# A minibinder at the surface of an AAA family ATPase

The target was an AAA family ATPase from Alphaproteobacteria, possibly a single domain of the full protein. The site spanned several helices and loops, including a glycine-rich P-loop, the motif that holds nucleotide phosphates in such enzymes.

Target sequence: MPEPVRVVITGAPGAGKSALLTELARRGYATVPEAARVILQQAGGMALRERKPQGFAHAMLEADLASHVAAKYSPTIFDRGFADIVGFLRLEGCQVGDEIIRAAKSSRYSGPIFRAPPWRDIYTRDDQRIQSWDEAVASDAAVCAAWREYGYELVDLPLTDIAGRADFLLTMAGG

Starting minibinder, 76 residues: MAKTREEILLEAAENYAAMREDGLTRAGRVFLIGSVLEDVGLSQEEMADFMREADEAIDAGEDAEEFLRRFLRRHQ

In silico complex, binder last:
Amino acid sequence: MPEPVRVVITGAPGAGKSALLTELARRGYATVPEAARVILQQAGGMALRERKPQGFAHAMLEADLASHVAAKYSPTIFDRGFADIVGFLRLEGCQVGDEIIRAAKSSRYSGPIFRAPPWRDIYTRDDQRIQSWDEAVASDAAVCAAWREYGYELVDLPLTDIAGRADFLLTMAGG
Amino acid sequence: MAKTREEILLEAAENYAAMREDGLTRAGRVFLIGSVLEDVGLSQEEMADFMREADEAIDAGEDAEEFLRRFLRRHQ
Repeated sequence: MPEPVRVVITGAPGAGKSALLTELARRGYATVPEAARVILQQAGGMALRERKPQGFAHAMLEADLASHVAAKYSPTIFDRGFADIVGFLRLEGCQVGDEIIRAAKSSRYSGPIFRAPPWRDIYTRDDQRIQSWDEAVASDAAVCAAWREYGYELVDLPLTDIAGRADFLLTMAGG
Repeated sequence: MAKTREEILLEAAENYAAMREDGLTRAGRVFLIGSVLEDVGLSQEEMADFMREADEAIDAGEDAEEFLRRFLRRHQ
């Protein structure tokens, strides 16, 4: 039985990943929500903050491992994956645990990884938003570096409407 | 039971404050909470404003409920 095609979208927070996943789901594709969102919405999810970054990372790893195994449709589109957990820990200045490294090496996604770039113009029209732009750029760089570290190539999603982004992803993943 | 958009946003504001108290960096807090905010329909501009205003509210001693009421009035 062939492995399903596991497509990943990564990028900065607020770069439009959620809207894109919603559009792909509306078109009938299997989608997997971001592990962080699922954890924070579960009962007991905030108890993990007492473990600080490592507790969140471990919970995200468990969610992503379960979702990786459960995928059965080609394509299944994931909002982030194992290397995003690596990026998160590096943003926090934390060591990456061996269990995360093993998962990122052994439980593979189909390439390329689709990157949702941050939208510079939205952040820089208001001086009060420039700090948020710098943080979006840093988060984007951290996750991109992590994905490349585990041997993936990245492809930028176009800075177009949601339908155009979905069309691009499906063409590239199908081809 | 389905949560309302306001209930989800209040939890996000509470979680953001708790994460800050626990010593997570701003980048880490944004990483963890961003998908929640995006899913409930905040625009990229509203998300940037949410994070900045949440930090300002914490600095001013404003609780999450006070912050959220003010945020929603300004961003309706």

Every structure and outcome here came from prediction, and nothing was measured.

The binder's first helix and the following loop lay near target M46, F56 and E92. Its second helix ran from target F88 toward the P-loop around G16, and its third faced target G14 and R129. Each candidate carried mutations in the binder and was compared with the reference, the best design up to that point.

## The hydrophobic patch and the binder's loop

The first candidate combined D22E and L32Y. D22 had formed a salt bridge with target R49, while L32 sat on a hydrophobic patch of target F56, M60 and F88. The pair ranked far lower. E22 touched target K52 without a salt bridge, and Y32 reached target L40 and M46 but left M60. Either the lost charge pair or the bulky, polar ring could have been responsible.

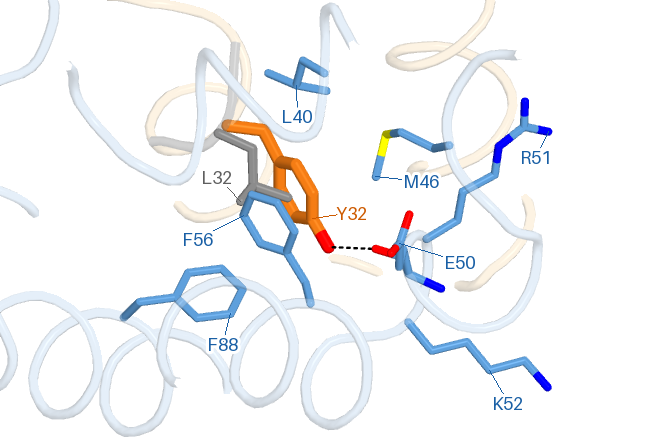
L32Y is shown near target L40, M46, F56 and F88, with the old side chain gray, the new one orange and target residues blue. Each close-up shows one of several predicted models, with close polar atoms joined by dashes; a bond that most other predictions lack is treated as absent in the text.

Next came L32W with D39A, changing the same leucine and an aspartate paired with target R37. This candidate ranked lower. W32 kept the patch and spread to target E34, A36 and R80, while A39 touched R37 without the salt bridge. The broader contact apparently did not repay the added bulk or the missing charge.

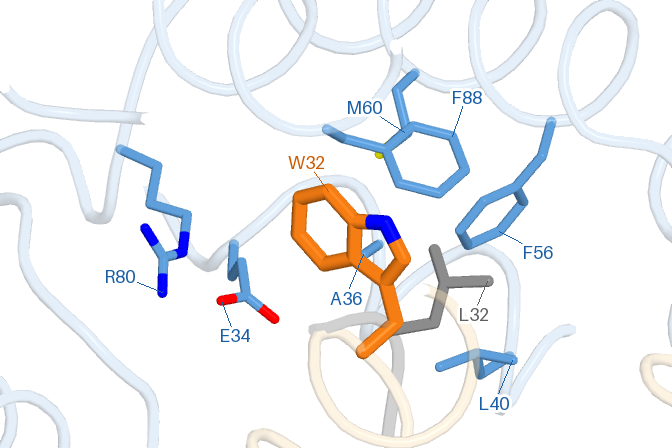
L32W is shown among target E34, A36, F56, M60, R80 and F88.

G28N and E45Q altered a glycine whose backbone hydrogen-bonded to target E92 and a glutamate lying against target I122 and R129. The result ranked far below the reference. N28 hydrogen-bonded to target E92 and the F88 backbone, but Q45 only grazed R129. Binder F31 also lost target M60 and D84, suggesting that a side chain at position 28 displaced nearby packing.

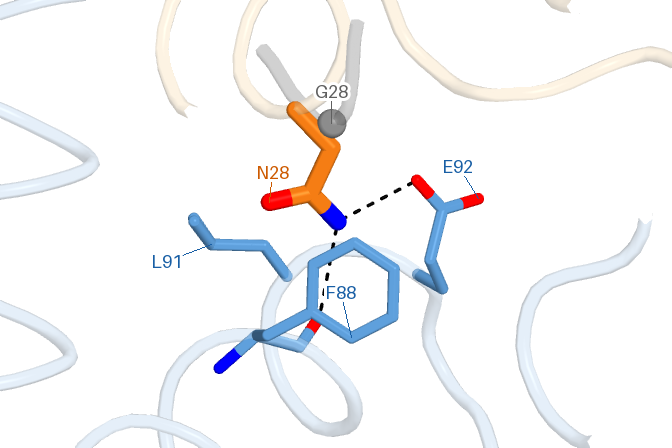
G28N is shown beside target F88, L91 and E92.

L24A and T25F changed the binder's loop, where L24 had rested on target K52, P53, F56 and E92, and T25 had hydrogen-bonded to E92. This design also ranked far lower. Both new residues made only glancing contact. Alanine was probably too short to fill the space, and phenylalanine had no hydroxyl to offer the glutamate.

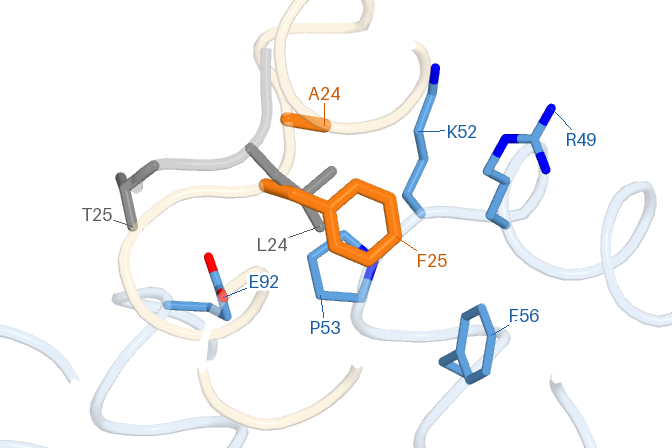
L24A and T25F are shown near target K52, P53, F56 and E92, with the old binder laid onto the new pose.

L32W returned to the patch alongside Q44M. Q44 had hydrogen-bonded to the target G14 backbone and touched W119 and I122. The candidate ranked far lower. W32 added target A36, I39 and L40, while M44 lay against target G14, I122 and Y123 without the hydrogen bond. Crowding by tryptophan was plausible, though its effect could not be separated from that of methionine.

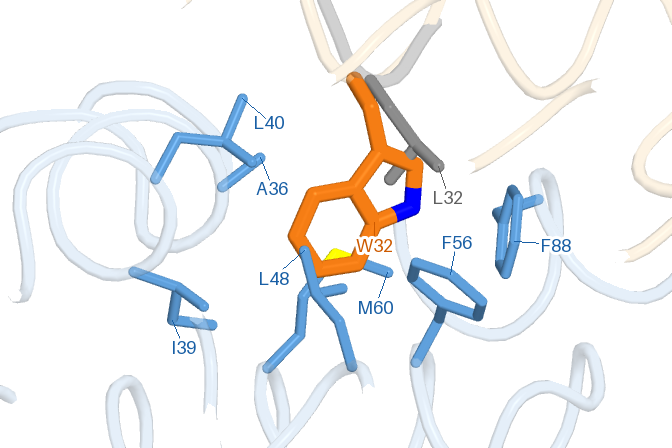
L32W is shown among target A36, I39, L40, F56, M60 and F88.

L32F and D39L again replaced the leucine on the patch and the partner of target R37. They ranked far below the starting design, which remained the reference. F32 extended to target A36 and L40, and L39 touched R37 without pairing with its charge. The repeated pattern suggested that the patch accommodated aromatic rings poorly at position 32.

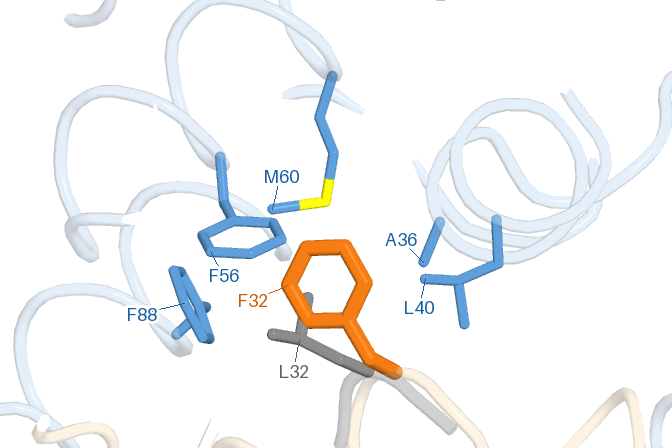
L32F is shown with target A36, L40, F56, M60 and F88.

## The P-loop and the binder's second helix

E38D and D39Y changed adjacent acids. E38 had hydrogen-bonded to the backbone of target G16, K17 and S18, and D39 had paired with target R37. This candidate ranked higher and became the reference, carrying both mutations forward. D38 kept the S18 backbone bond, although it sat near the like charges of target E34 and D79. Y39 lay against target R37 and Q41, and binder S35 gained a bond to the R37 backbone. Aromatic rings often pack well along arginine, which may have helped, but neither mutation was tested alone.

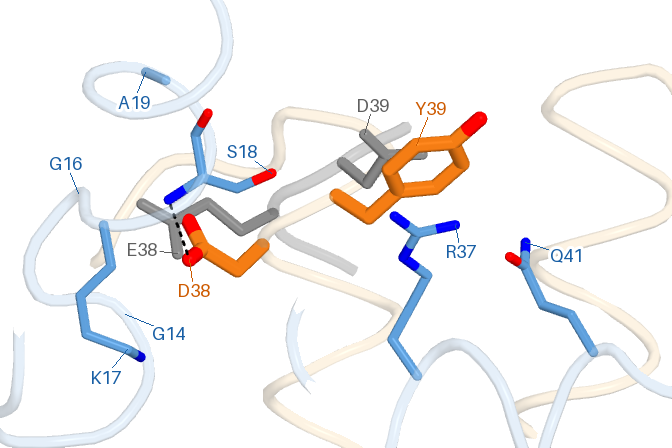
E38D and D39Y are shown near target G16, K17, S18, R37 and Q41.

The following candidate carried T25H and S35L. T25 had bonded to target E92, while S35 nestled against target E34, A36 and R37. It ranked far lower than the new reference. H25 kept the backbone bond to E92 but exchanged the side-chain bond for one to the target L91 backbone. L35 touched target E34 and R80 and lost the R37 bond, perhaps because leucine was too large and nonpolar for that spot.

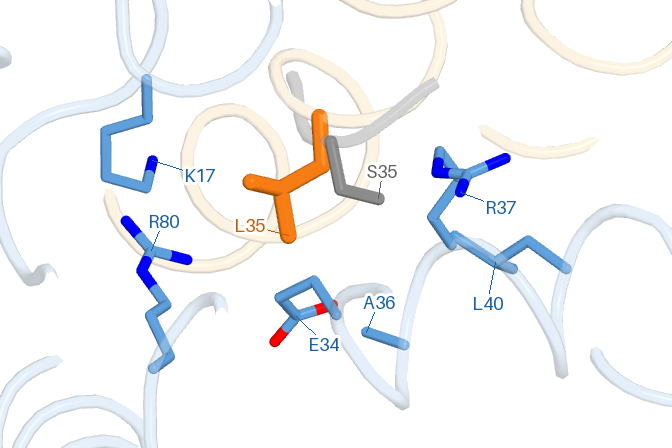
S35L is shown among target E34, A36, R37 and R80.

D38L and M47N both faced the P-loop, where D38 had bonded to target S18 and M47 had covered target P13 and G14. The ranking fell far lower, and the binder could not be placed reliably, so no contacts could explain it. On chemical grounds, leucine's side chain could not accept a hydrogen bond, and asparagine offered less nonpolar surface than methionine.

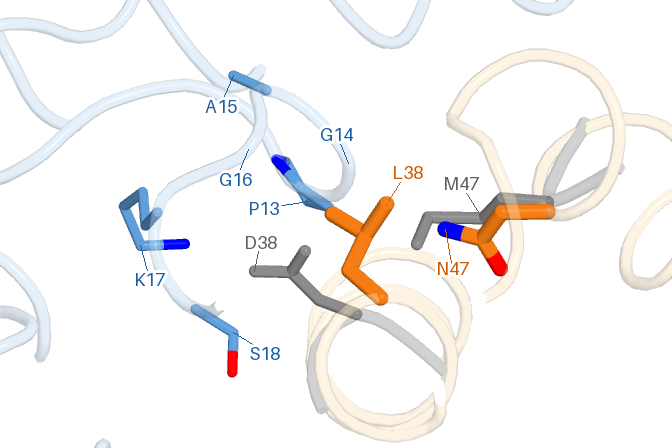
D38L and M47N are shown by target P13 through S18, with the variant laid onto the earlier design's pose.

R26N and L32I replaced an arginine salt-bridged to target E135 and the leucine on target F56, M60 and F88. Together they ranked lower. N26 made a hydrogen bond to E135, and I32 kept the patch while adding target L40. The cost may have come from the lost charge or from isoleucine's branching near the backbone, which suits helices less well.

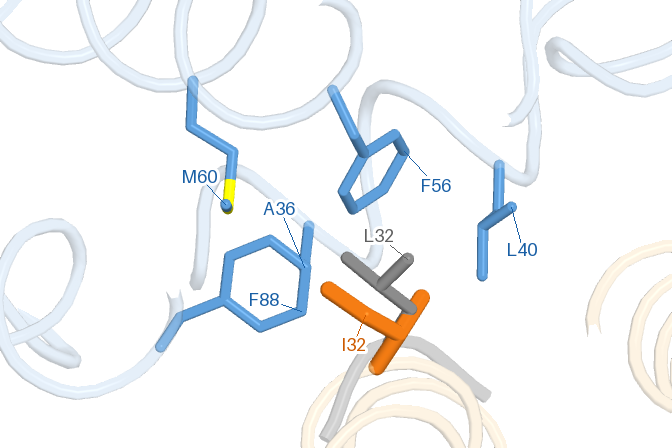
L32I is shown with target A36, L40, F56, M60 and F88.

With D38S and D49W, the residues changed were those bonded to the target S18 backbone and paired with target R129, respectively. The ranking was essentially unchanged, and the reference stayed. S38 hydrogen-bonded to S18, while W49 found no stable contact. A small polar residue seemed sufficient at position 38, and the salt bridge at 49 appeared dispensable.

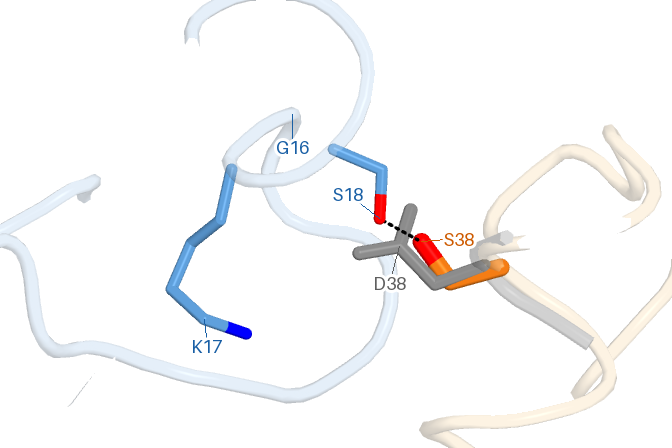
D38S is shown beside target G16, K17 and S18.

## The binder's third helix and the pocket beside target F88

Q44G and A48N both lay in the third helix. Q44 had touched target G14, W119, I122 and Y123, and A48 had touched target Y123 and R129. This candidate ranked about level with the reference and was not kept. G44 merely brushed G14, and N48 met target S132. Unless the effects cancelled, the glutamine's contacts contributed little.

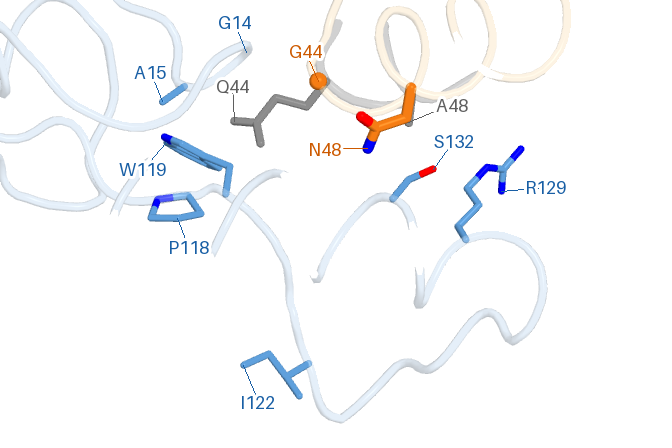
Q44G and A48N are shown near target G14, W119, I122, R129 and S132.

F31L and E45D shortened a phenylalanine seated among target M60, R80, D84 and F88 and a glutamate that touched target I122 and paired with R129. The design ranked lower. L31 retained only F88, whereas D45 preserved the salt bridge, making an underfilled pocket the likelier cause.

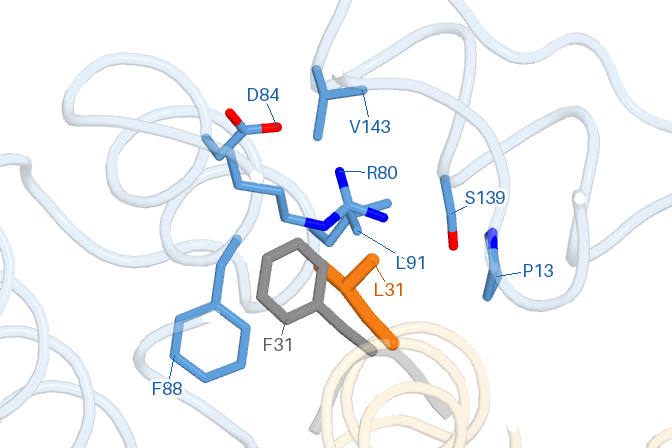
F31L is shown among target R80, D84, F88, L91 and V143.

T25H and F31D then changed the threonine bonded to target E92 and the same pocket phenylalanine. These ranked far lower. H25 again bonded to target E92 and the L91 backbone. D31 formed a salt bridge with target R80 but lost the ring's packing. A charge pair was probably poor compensation for placing an acid in a partly hydrophobic pocket.

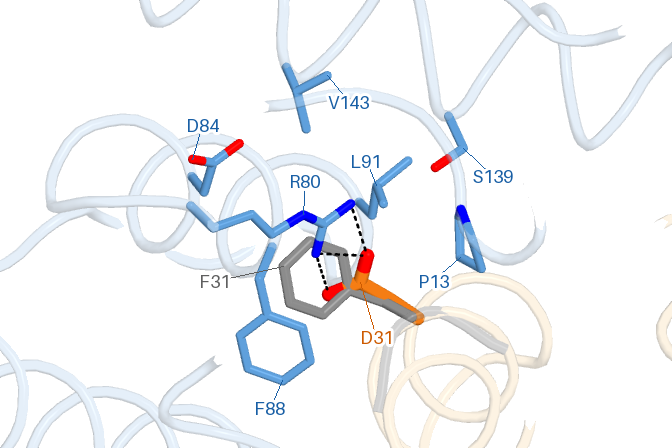
F31D is shown among target R80, D84, F88, L91 and V143.

## The patch, its rim and the flanks

L24F came with R26K. L24 had lain on target K52, P53, F56 and E92, and R26 had paired with target E135. The candidate ranked higher, so both mutations passed into the reference. F24 kept the leucine's partners and added target R51 and F88, while K26 touched E135 without a salt bridge. Fuller coverage of the patch's rim was a likely reason, although the lysine's share was unknown.

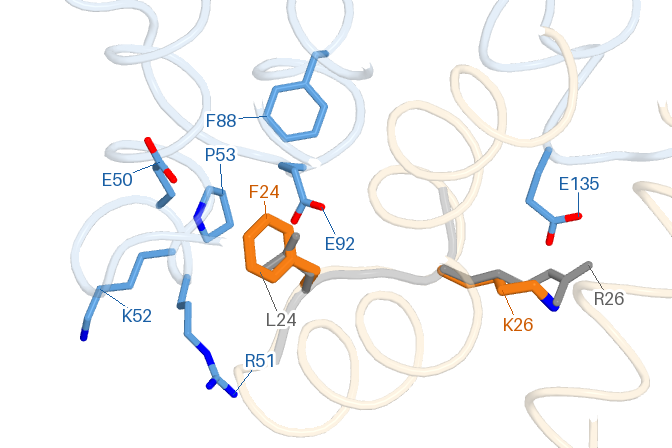
L24F and R26K are shown near target R51, K52, P53, F88, E92 and E135.

K3E and L32F changed a lysine that skimmed target Q41 and the leucine on the patch. Against the updated reference, they ranked lower. E3 made no lasting contact, and F32 gained target A36, I39 and L40 but lost F88. Binder M19 also lost target L40 and M46, consistent with the ring disturbing its neighbors.

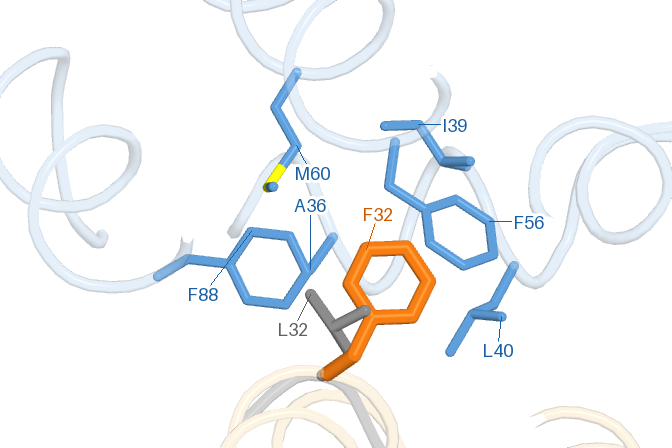
L32F is shown with target A36, I39, L40, F56, M60 and F88.

Y39H and Q44F replaced the tyrosine against target R37 and the glutamine at target G14 and W119. The ranking held about steady, and neither mutation was adopted. H39 touched and hydrogen-bonded to R37, while F44 gave up the G14 backbone bond and added target W133. Both positions seemed able to trade one kind of contact for another.

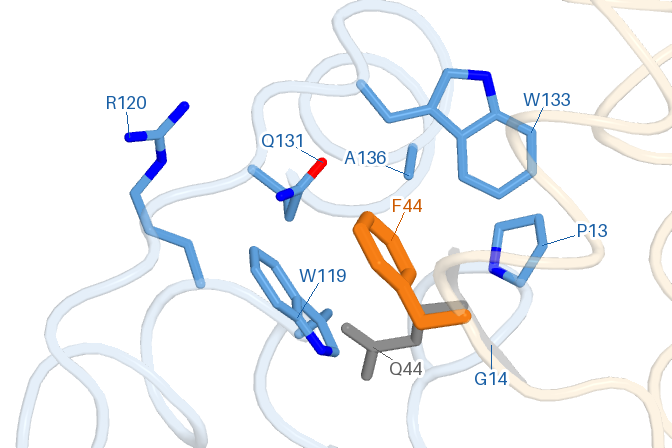
Q44F is shown near target G14, W119 and W133.

## The whole interface

The best design carried L24F, R26K, E38D and D39Y. It ranked higher than the start, and its interface was predicted with confidence.

Final sequence: MAKTREEILLEAAENYAAMREDGFTKAGRVFLIGSVLDYVGLSQEEMADFMREADEAIDAGEDAEEFLRRFLRRHQ

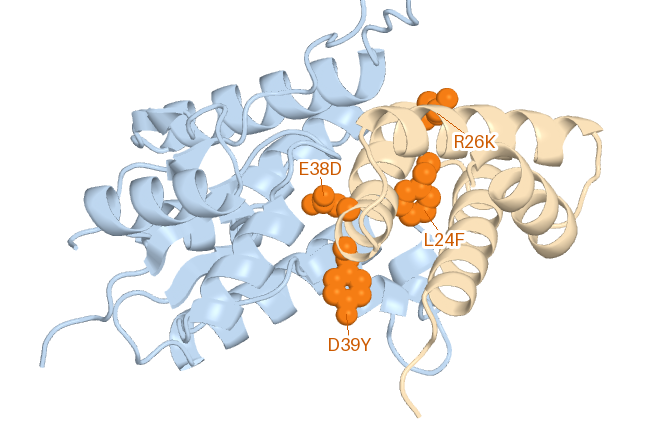
The final complex is shown with the target pale blue, the binder pale orange and the side chains that differ from the start as orange spheres.

The predictions favored a hydrophobic center built from binder positions 24, 31 and 32 around target F56 and F88. That meant a large ring at 24, phenylalanine at 31 and leucine at 32. Every candidate that replaced this leucine ranked lower, even when the replacement touched more of the target.

Around that center, the predictions favored glycine at binder position 28, threonine at 25 for target E92, and serine at 35 for the target R37 backbone. They also favored a short polar residue at 38 facing target S18, tyrosine or histidine at 39 against R37, and retaining methionine at 47 over the P-loop. Lysine was acceptable at 26, and positions 44, 48 and 49 appeared more permissive.

For predicted binding, the changes to avoid were shrinking 24 or 31, putting an acid at 31, enlarging 25, 28, 32 or 35, and swapping polar and nonpolar character at the P-loop contacts. Because mutations always came in pairs, each of these preferences remained an inference.